# Reviewing a minibinder against a 23S rRNA methyltransferase

The starting design was an 85-residue helical minibinder set against the Cellvibrionaceae 23S rRNA (guanosine2251-2'-O)-methyltransferase, possibly a single domain of it.

Target sequence: MTPSGNQGDSQAYLNKKAVFAKVLTIYGRKPVLEALEQEGISPFRLHLADSNKSAGIIDDVTRLAKAKGAEVLYHSRAALSRISKNSKQDQGVALDIQCQGFTTFAEFEQNLPTHFDLIAADAVTNPQNLGMIIRSVCASPCTALLLPNQGCARLDALVIKASAGTLFKANIIRCDDLNDAIVQLKKHNAQAFALTGGGEHNLQNLPLDGRNVYVVGNETHGVSPAIIKSCQHKLGIPMANAVESLNVSIAASLVAFHRLYR

Starting binder: SELEKLKKVAKAIAKKYGLSEEQEEKLTRILAAYDDLEIEDEEIKKKYKNMTAYQLMMEILKEFGLQNKDLSDFWHFLPGEFDKQ

Computed backbone of the complex, before any changes:
Amino acid sequence: MTPSGNQGDSQAYLNKKAVFAKVLTIYGRKPVLEALEQEGISPFRLHLADSNKSAGIIDDVTRLAKAKGAEVLYHSRAALSRISKNSKQDQGVALDIQCQGFTTFAEFEQNLPTHFDLIAADAVTNPQNLGMIIRSVCASPCTALLLPNQGCARLDALVIKASAGTLFKANIIRCDDLNDAIVQLKKHNAQAFALTGGGEHNLQNLPLDGRNVYVVGNETHGVSPAIIKSCQHKLGIPMANAVESLNVSIAASLVAFHRLYR
Amino acid sequence: SELEKLKKVAKAIAKKYGLSEEQEEKLTRILAAYDDLEIEDEEIKKKYKNMTAYQLMMEILKEFGLQNKDLSDFWHFLPGEFDKQ
Repeated sequence: MTPSGNQGDSQAYLNKKAVFAKVLTIYGRKPVLEALEQEGISPFRLHLADSNKSAGIIDDVTRLAKAKGAEVLYHSRAALSRISKNSKQDQGVALDIQCQGFTTFAEFEQNLPTHFDLIAADAVTNPQNLGMIIRSVCASPCTALLLPNQGCARLDALVIKASAGTLFKANIIRCDDLNDAIVQLKKHNAQAFALTGGGEHNLQNLPLDGRNVYVVGNETHGVSPAIIKSCQHKLGIPMANAVESLNVSIAASLVAFHRLYR
Repeated sequence: SELEKLKKVAKAIAKKYGLSEEQEEKLTRILAAYDDLEIEDEEIKKKYKNMTAYQLMMEILKEFGLQNKDLSDFWHFLPGEFDKQ
């Protein structure tokens, strides 16, 4: 069924909007080259500043992007900076990448599955951890990663590399505010679990059906207090030998795969 | 000034697509919010500050009732006007 609730929106507009919602933009000469070298990347557009001096890395980036099907566009420095949103670090280069698994929270909410498991990342600021979480979610039975637009590591070449390229195909639901997204999912009968050290639930008793969201938190502070308050449940991983916590990406993997080992 | 550059961009867009003076002024505020310039409109700041360039273009089209136009022209026209200013 086509989402046709807007008689004033053309199908061409809706199609383009859907395509653009699946575009990730990264910037910088070396980060762009490294991303283009990743297997499975689907570059959409390479943006170059007109003012770039001739350089071997620019030639390499251009050749590789073209070979992988990207359109190459040239801009003034000012226009490029509006694409990269980081004139100080873009070095005259930005790359748009197609990430087919991206959706917005609004889009996800409009056609909610009857059953889902989501991992939600709260303030996961380390790119290595975020990339590994993406990889685990992508490989697991989870429906998607719920990822706020702010507060976590920026999706860039470091995260792409840490994800082993799974970022390009992982189902990632982007939201503006994670707490608001959790509240809305609860209105749709989702169960929300905050991963904490002292939770009353463990991996053995997590639900095997229904709508579920499992929140993993900051590497240092854990899940934020506001999000813990919004979750109905606390999830803990039992530890031996007085170990206080696991790396967040390892904890996320245990949760993401739990139904396969139950 | 950065705001005057954005006013020129908004004027060019308004001329091309037939926007009213009120719409042109709102477009200026949207572009300023996207560029992280200080503006007094908190709702526009919240909505547009953290958008990507692609999201910005799609939301501008929706905001001003242009979503039934040929979108390929707009994708290149907007960056082109920034290049001129």

All structures and outcomes here were computed from modelled interfaces, not measured.

On the binder's fourth helix, Y54 lay against target F20, V23, F44 and D96, and M58 against target Y13, K16, K17 and F20. The second helix presented Y34 and D35 to target R82, while the fifth brought W75 to target R45 and D83 to target S76. Every change below was made to the binder.

## Step 1: D35I

D35I scored below the starting design and was dropped. The aspartate had formed a salt bridge with target R82, whereas the isoleucine could not be placed with confidence. Losing the arginine's charge partner was a plausible cause.

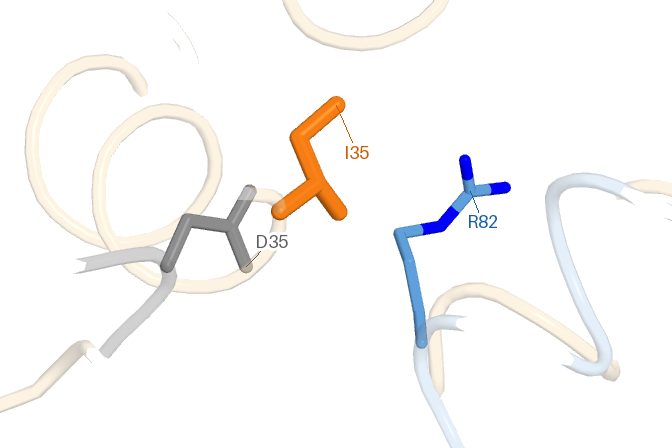
D35I beside target R82, with the old side chain gray, the new one orange and target residues blue. Here and below, any dashes link polar atoms that lie close in one sampled model; some don't hold up in repeat predictions, and the text doesn't count them.

## Step 2: P79F

With P79F, predicted affinity increased greatly, and this design became the current lead. In the fifth helix, proline had only grazed target A79. Phenylalanine packed against both A79 and I83, and binder W75 also reached I83. The ring probably covered a hydrophobic patch that proline had left open.

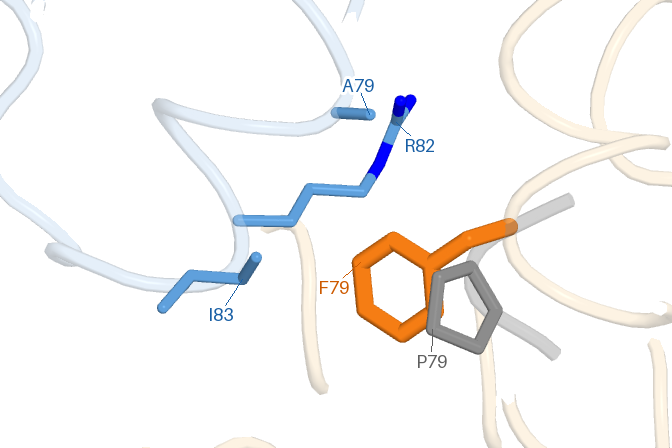
P79F with target A79, R82 and I83.

## Step 3: E59R

E59R was expected to be a weaker binder than the current lead and was set aside. The fourth-helix glutamate had paired with target K17, but arginine found no lasting partner, and binder Q67 lost its hydrogen bond to target D9. A positive charge likely suited this lysine-bearing surface poorly.

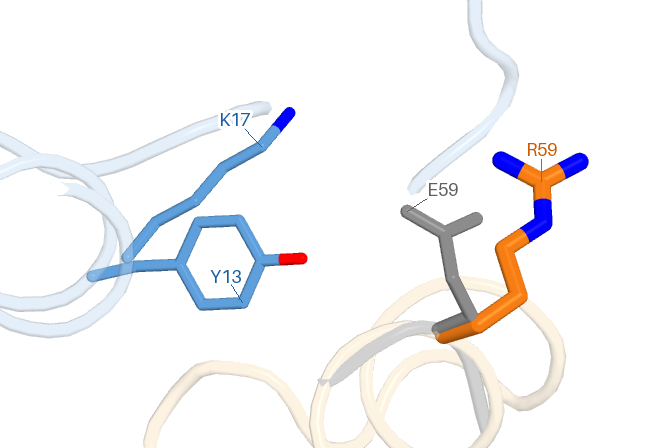
E59R with target Y13 and K17.

## Step 4: S72E

S72E scored above the current lead and replaced it. Serine, in the fifth helix, had made no consistent contact, while the longer, negatively charged glutamate formed a salt bridge with target R45. That pairing probably helped, as may a new contact between binder M57 and target F20.

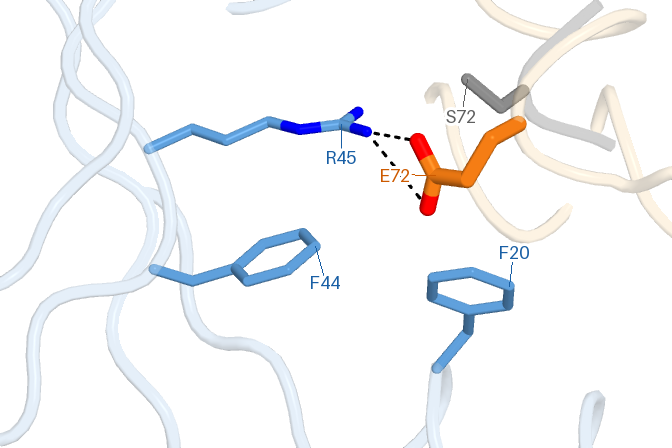
S72E with target F20, F44 and R45.

## Step 5: Y34Q

Predicted affinity fell sharply with Y34Q, so tyrosine stayed. It had hydrogen-bonded to the backbone of target R82 and packed against R82 and K85. Glutamine offered only a hydrogen bond to K85, suggesting that a polar group could not replace a broad ring resting on these long side chains.

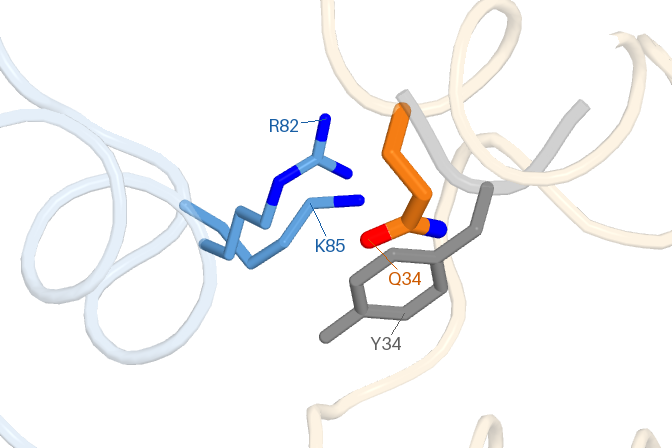
Y34Q with target R82 and K85.

## Step 6: K69I

K69I was expected to be a stronger binder and became the current lead. The loop lysine had no stable contact, and isoleucine merely brushed target Y13, too little to explain the gain. The pose also shifted: binder M58 moved from target Y13 toward A21, and the backbones of binder L66 and Y34 gained hydrogen bonds to target Y13 and K85, respectively. The benefit may have been indirect.

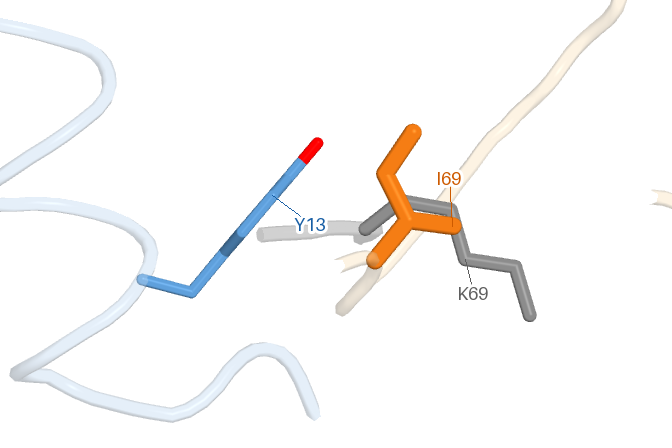
K69I near target Y13, with the old binder laid onto the new pose.

## Step 7: K46T/Y48E/I69V

K46T/Y48E/I69V scored far below the current lead and was discarded. In the third helix, position 46 lost its backbone hydrogen bond to target Q150, and position 48 exchanged a faint contact with target K85 for a negative charge near target D176. V69 no longer reached target Y13. Charge repulsion was a reasonable suspect, but no change was tested alone.

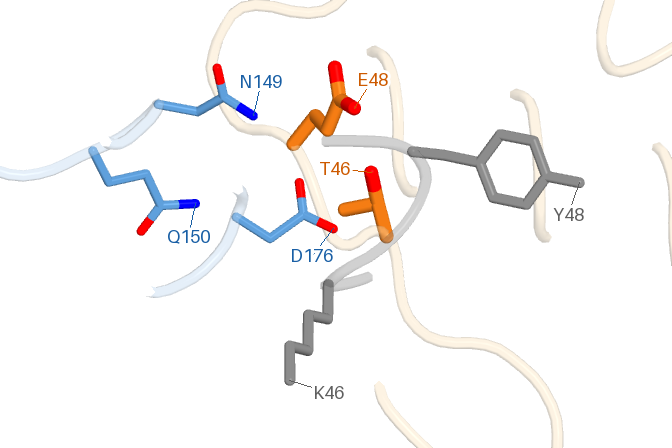
Y48E and K46T with target N149, Q150 and D176, the old binder laid onto the new pose.

## Step 8: F79M

F79M brought a large decrease in predicted affinity, and phenylalanine was retained. In the current lead the ring sat on target I83, whereas methionine packed on A79 instead. Binder Y54 also lost contact with target F44, and M57 with F20. Since both proline and methionine fared much worse here, the site seemed to want aromatic bulk beyond simple hydrophobicity.

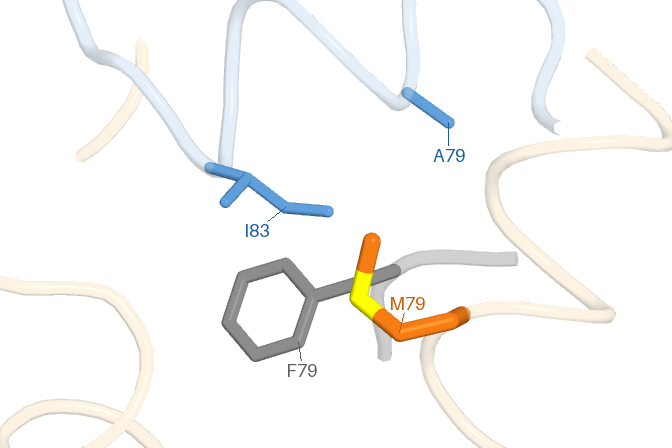
F79M with target A79 and I83, the old binder laid onto the new pose.

## Step 9: Y54V/L71I/E72N

Y54V/L71I/E72N was expected to be a much weaker binder and was not kept. Y54 had packed on target F20, V23, F44 and D96 and hydrogen-bonded to R45 and D96; valine retained only F20. Position 71 traded target Y13 and K17 for F20, still touching K16. N72 replaced salt bridges to target K16 and R45 with a hydrogen bond to R45, and the pose shifted. Losing the tyrosine looked costly, though its share could not be separated.

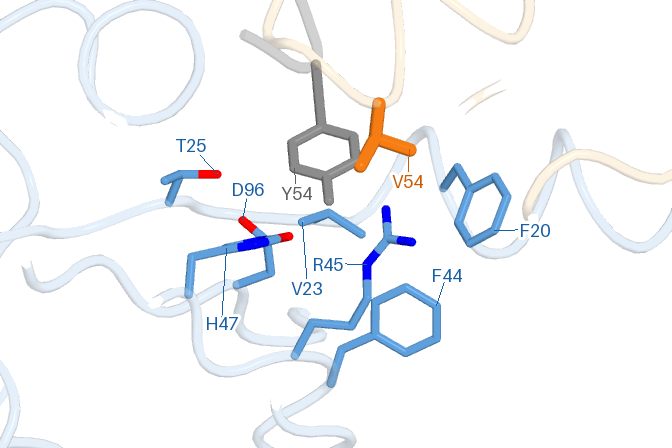
Y54V with target F20, V23, T25, F44, R45, H47 and D96.

## Step 10: T52N/H76F/D83S

Predicted affinity increased with T52N/H76F/D83S, making it the current lead. Loop residue T52 had scarcely met target R154, while asparagine hydrogen-bonded to the backbone of target V23. In the fifth helix, neither H76 nor D83 had held a steady contact in the previous lead. Now F76 packed on target L73 and S83 hydrogen-bonded to target S76. Each match made chemical sense, but the credit belonged to the group.

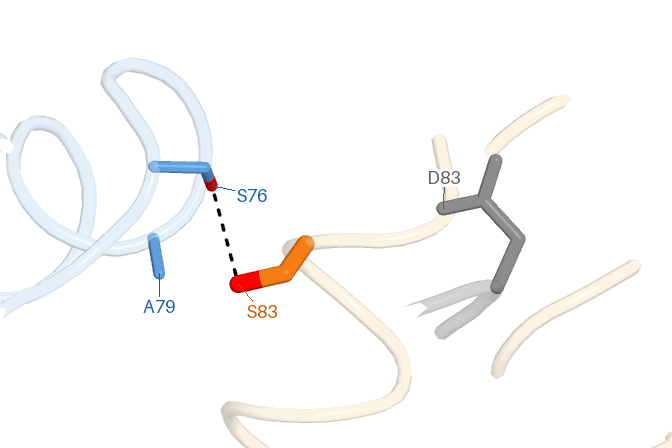
D83S with target S76 and A79, the old binder laid onto the new pose.

## Step 11: M51L/M57P/L71W

M51L/M57P/L71W scored above the current lead and was carried forward. Loop position 51 kept its backbone hydrogen bond to target K85. Proline gave up M57's packing on target F20, and W71 touched only F20 where leucine had also met Y13 and K16. These local contacts did not explain the gain. Adjustments elsewhere may have contributed: binder K46 formed a salt bridge with target D180, N50 packed on target N149, and N52 switched its hydrogen bond to the backbone of target F20.

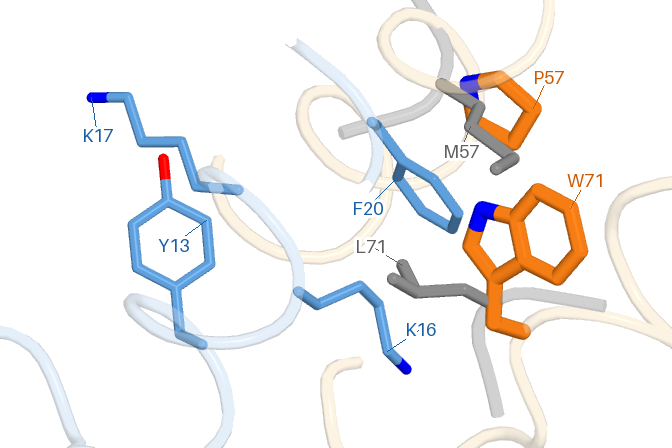
L71W and M57P with target Y13, K16, K17 and F20.

## Step 12: Q67M/E72D/S83N

For Q67M/E72D/S83N, predicted affinity decreased, leaving the current lead in place. M67 packed on target Y13, which glutamine had only skimmed, and N83 added a hydrogen bond to the backbone of target S76. However, the shorter D72 hardly reached target R45, and binder K46 parted from target D180. The lost salt bridges may have outweighed the additions.

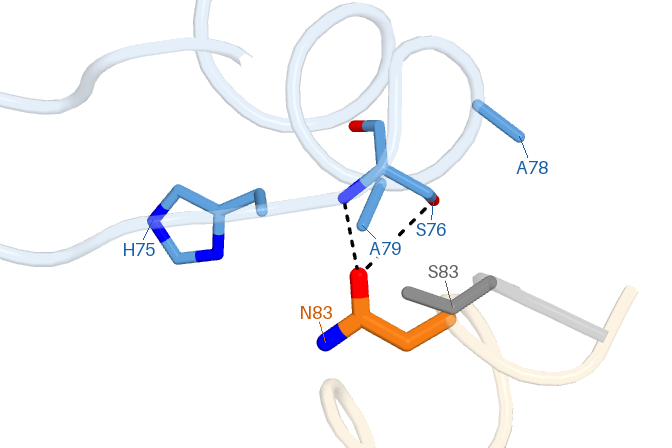
S83N with target H75, S76, A78 and A79.

## Step 13: K49R

K49R scored about level with the current lead and was not adopted. Both residues hydrogen-bonded to target K85 through their own backbone, which probably explained why exchanging one positive side chain for another mattered little.

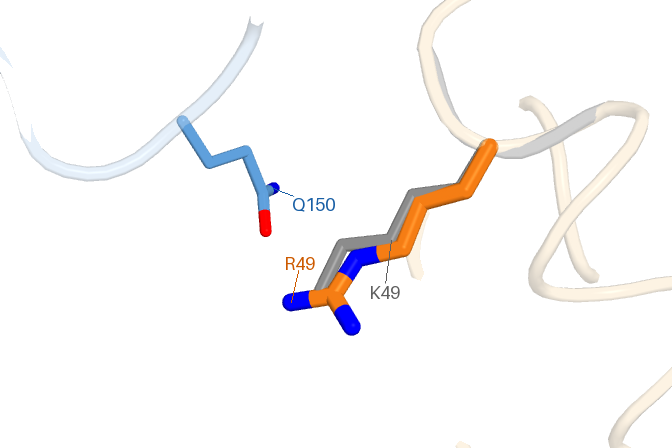
K49R near target Q150.

## Step 14: E2L/E59G/Q67D

E2L/E59G/Q67D scored well below the current lead, a large loss, and was dropped. Leucine removed the first helix's salt bridge to target R82. Glycine gave up E59's hydrogen bond and packing with target Y13 and may have loosened the fourth helix. Position 67 swapped a marginal contact with target Y13 for one with G8. Their individual costs remained unresolved.

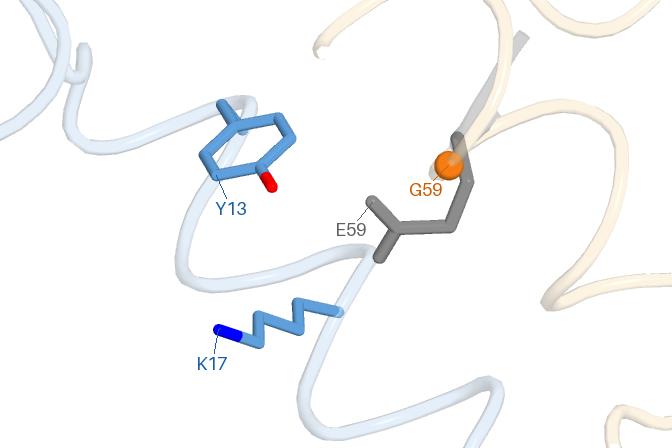
E59G with target Y13 and K17.

## The final design

The best design came from step 11 and carried M51L/T52N/M57P/K69I/L71W/S72E/H76F/P79F/D83S. It scored far above the start, with a confidently modelled interface.

Final binder: SELEKLKKVAKAIAKKYGLSEEQEEKLTRILAAYDDLEIEDEEIKKKYKNLNAYQLPMEILKEFGLQNIDWEDFWFFLFGEFSKQ

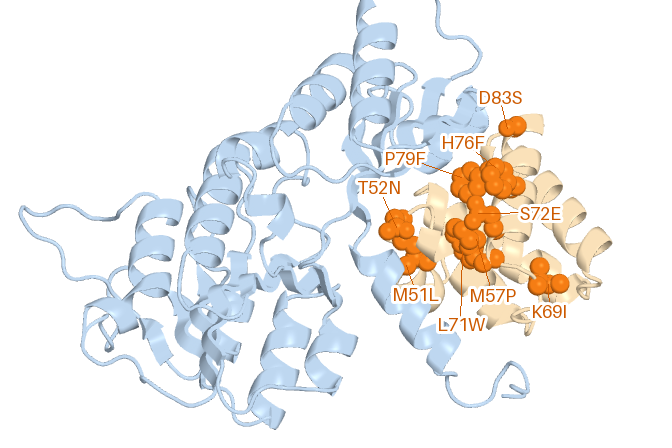
The final complex, with the target pale blue, the binder pale orange and side chains that differ from the start as orange spheres.

## What this target wants

The predictions favored aromatic anchors. Single changes supported binder F79 over target A79 and I83, and binder Y34 against target R82 and K85. Binder Y54, spanning target F20, V23, F44 and D96, also appeared important, though it was changed only in a group. M58, W71, W75 and F76 supplied further hydrophobic packing, and isoleucine was preferred to lysine at loop position 69.

They also favored acidic side chains facing the target's basic residues: D35, and possibly E2, at R82; E72 at R45, where glutamate's length seemed useful; and E59 near K17 and Y13. Binder position 49 accepted either lysine or arginine.

The predictions argued against replacing the aromatic anchors with smaller or more flexible residues, neutralizing D35 or reversing the charge at position 59. More tentatively, they disfavored shortening E72 or placing an acid near target D176.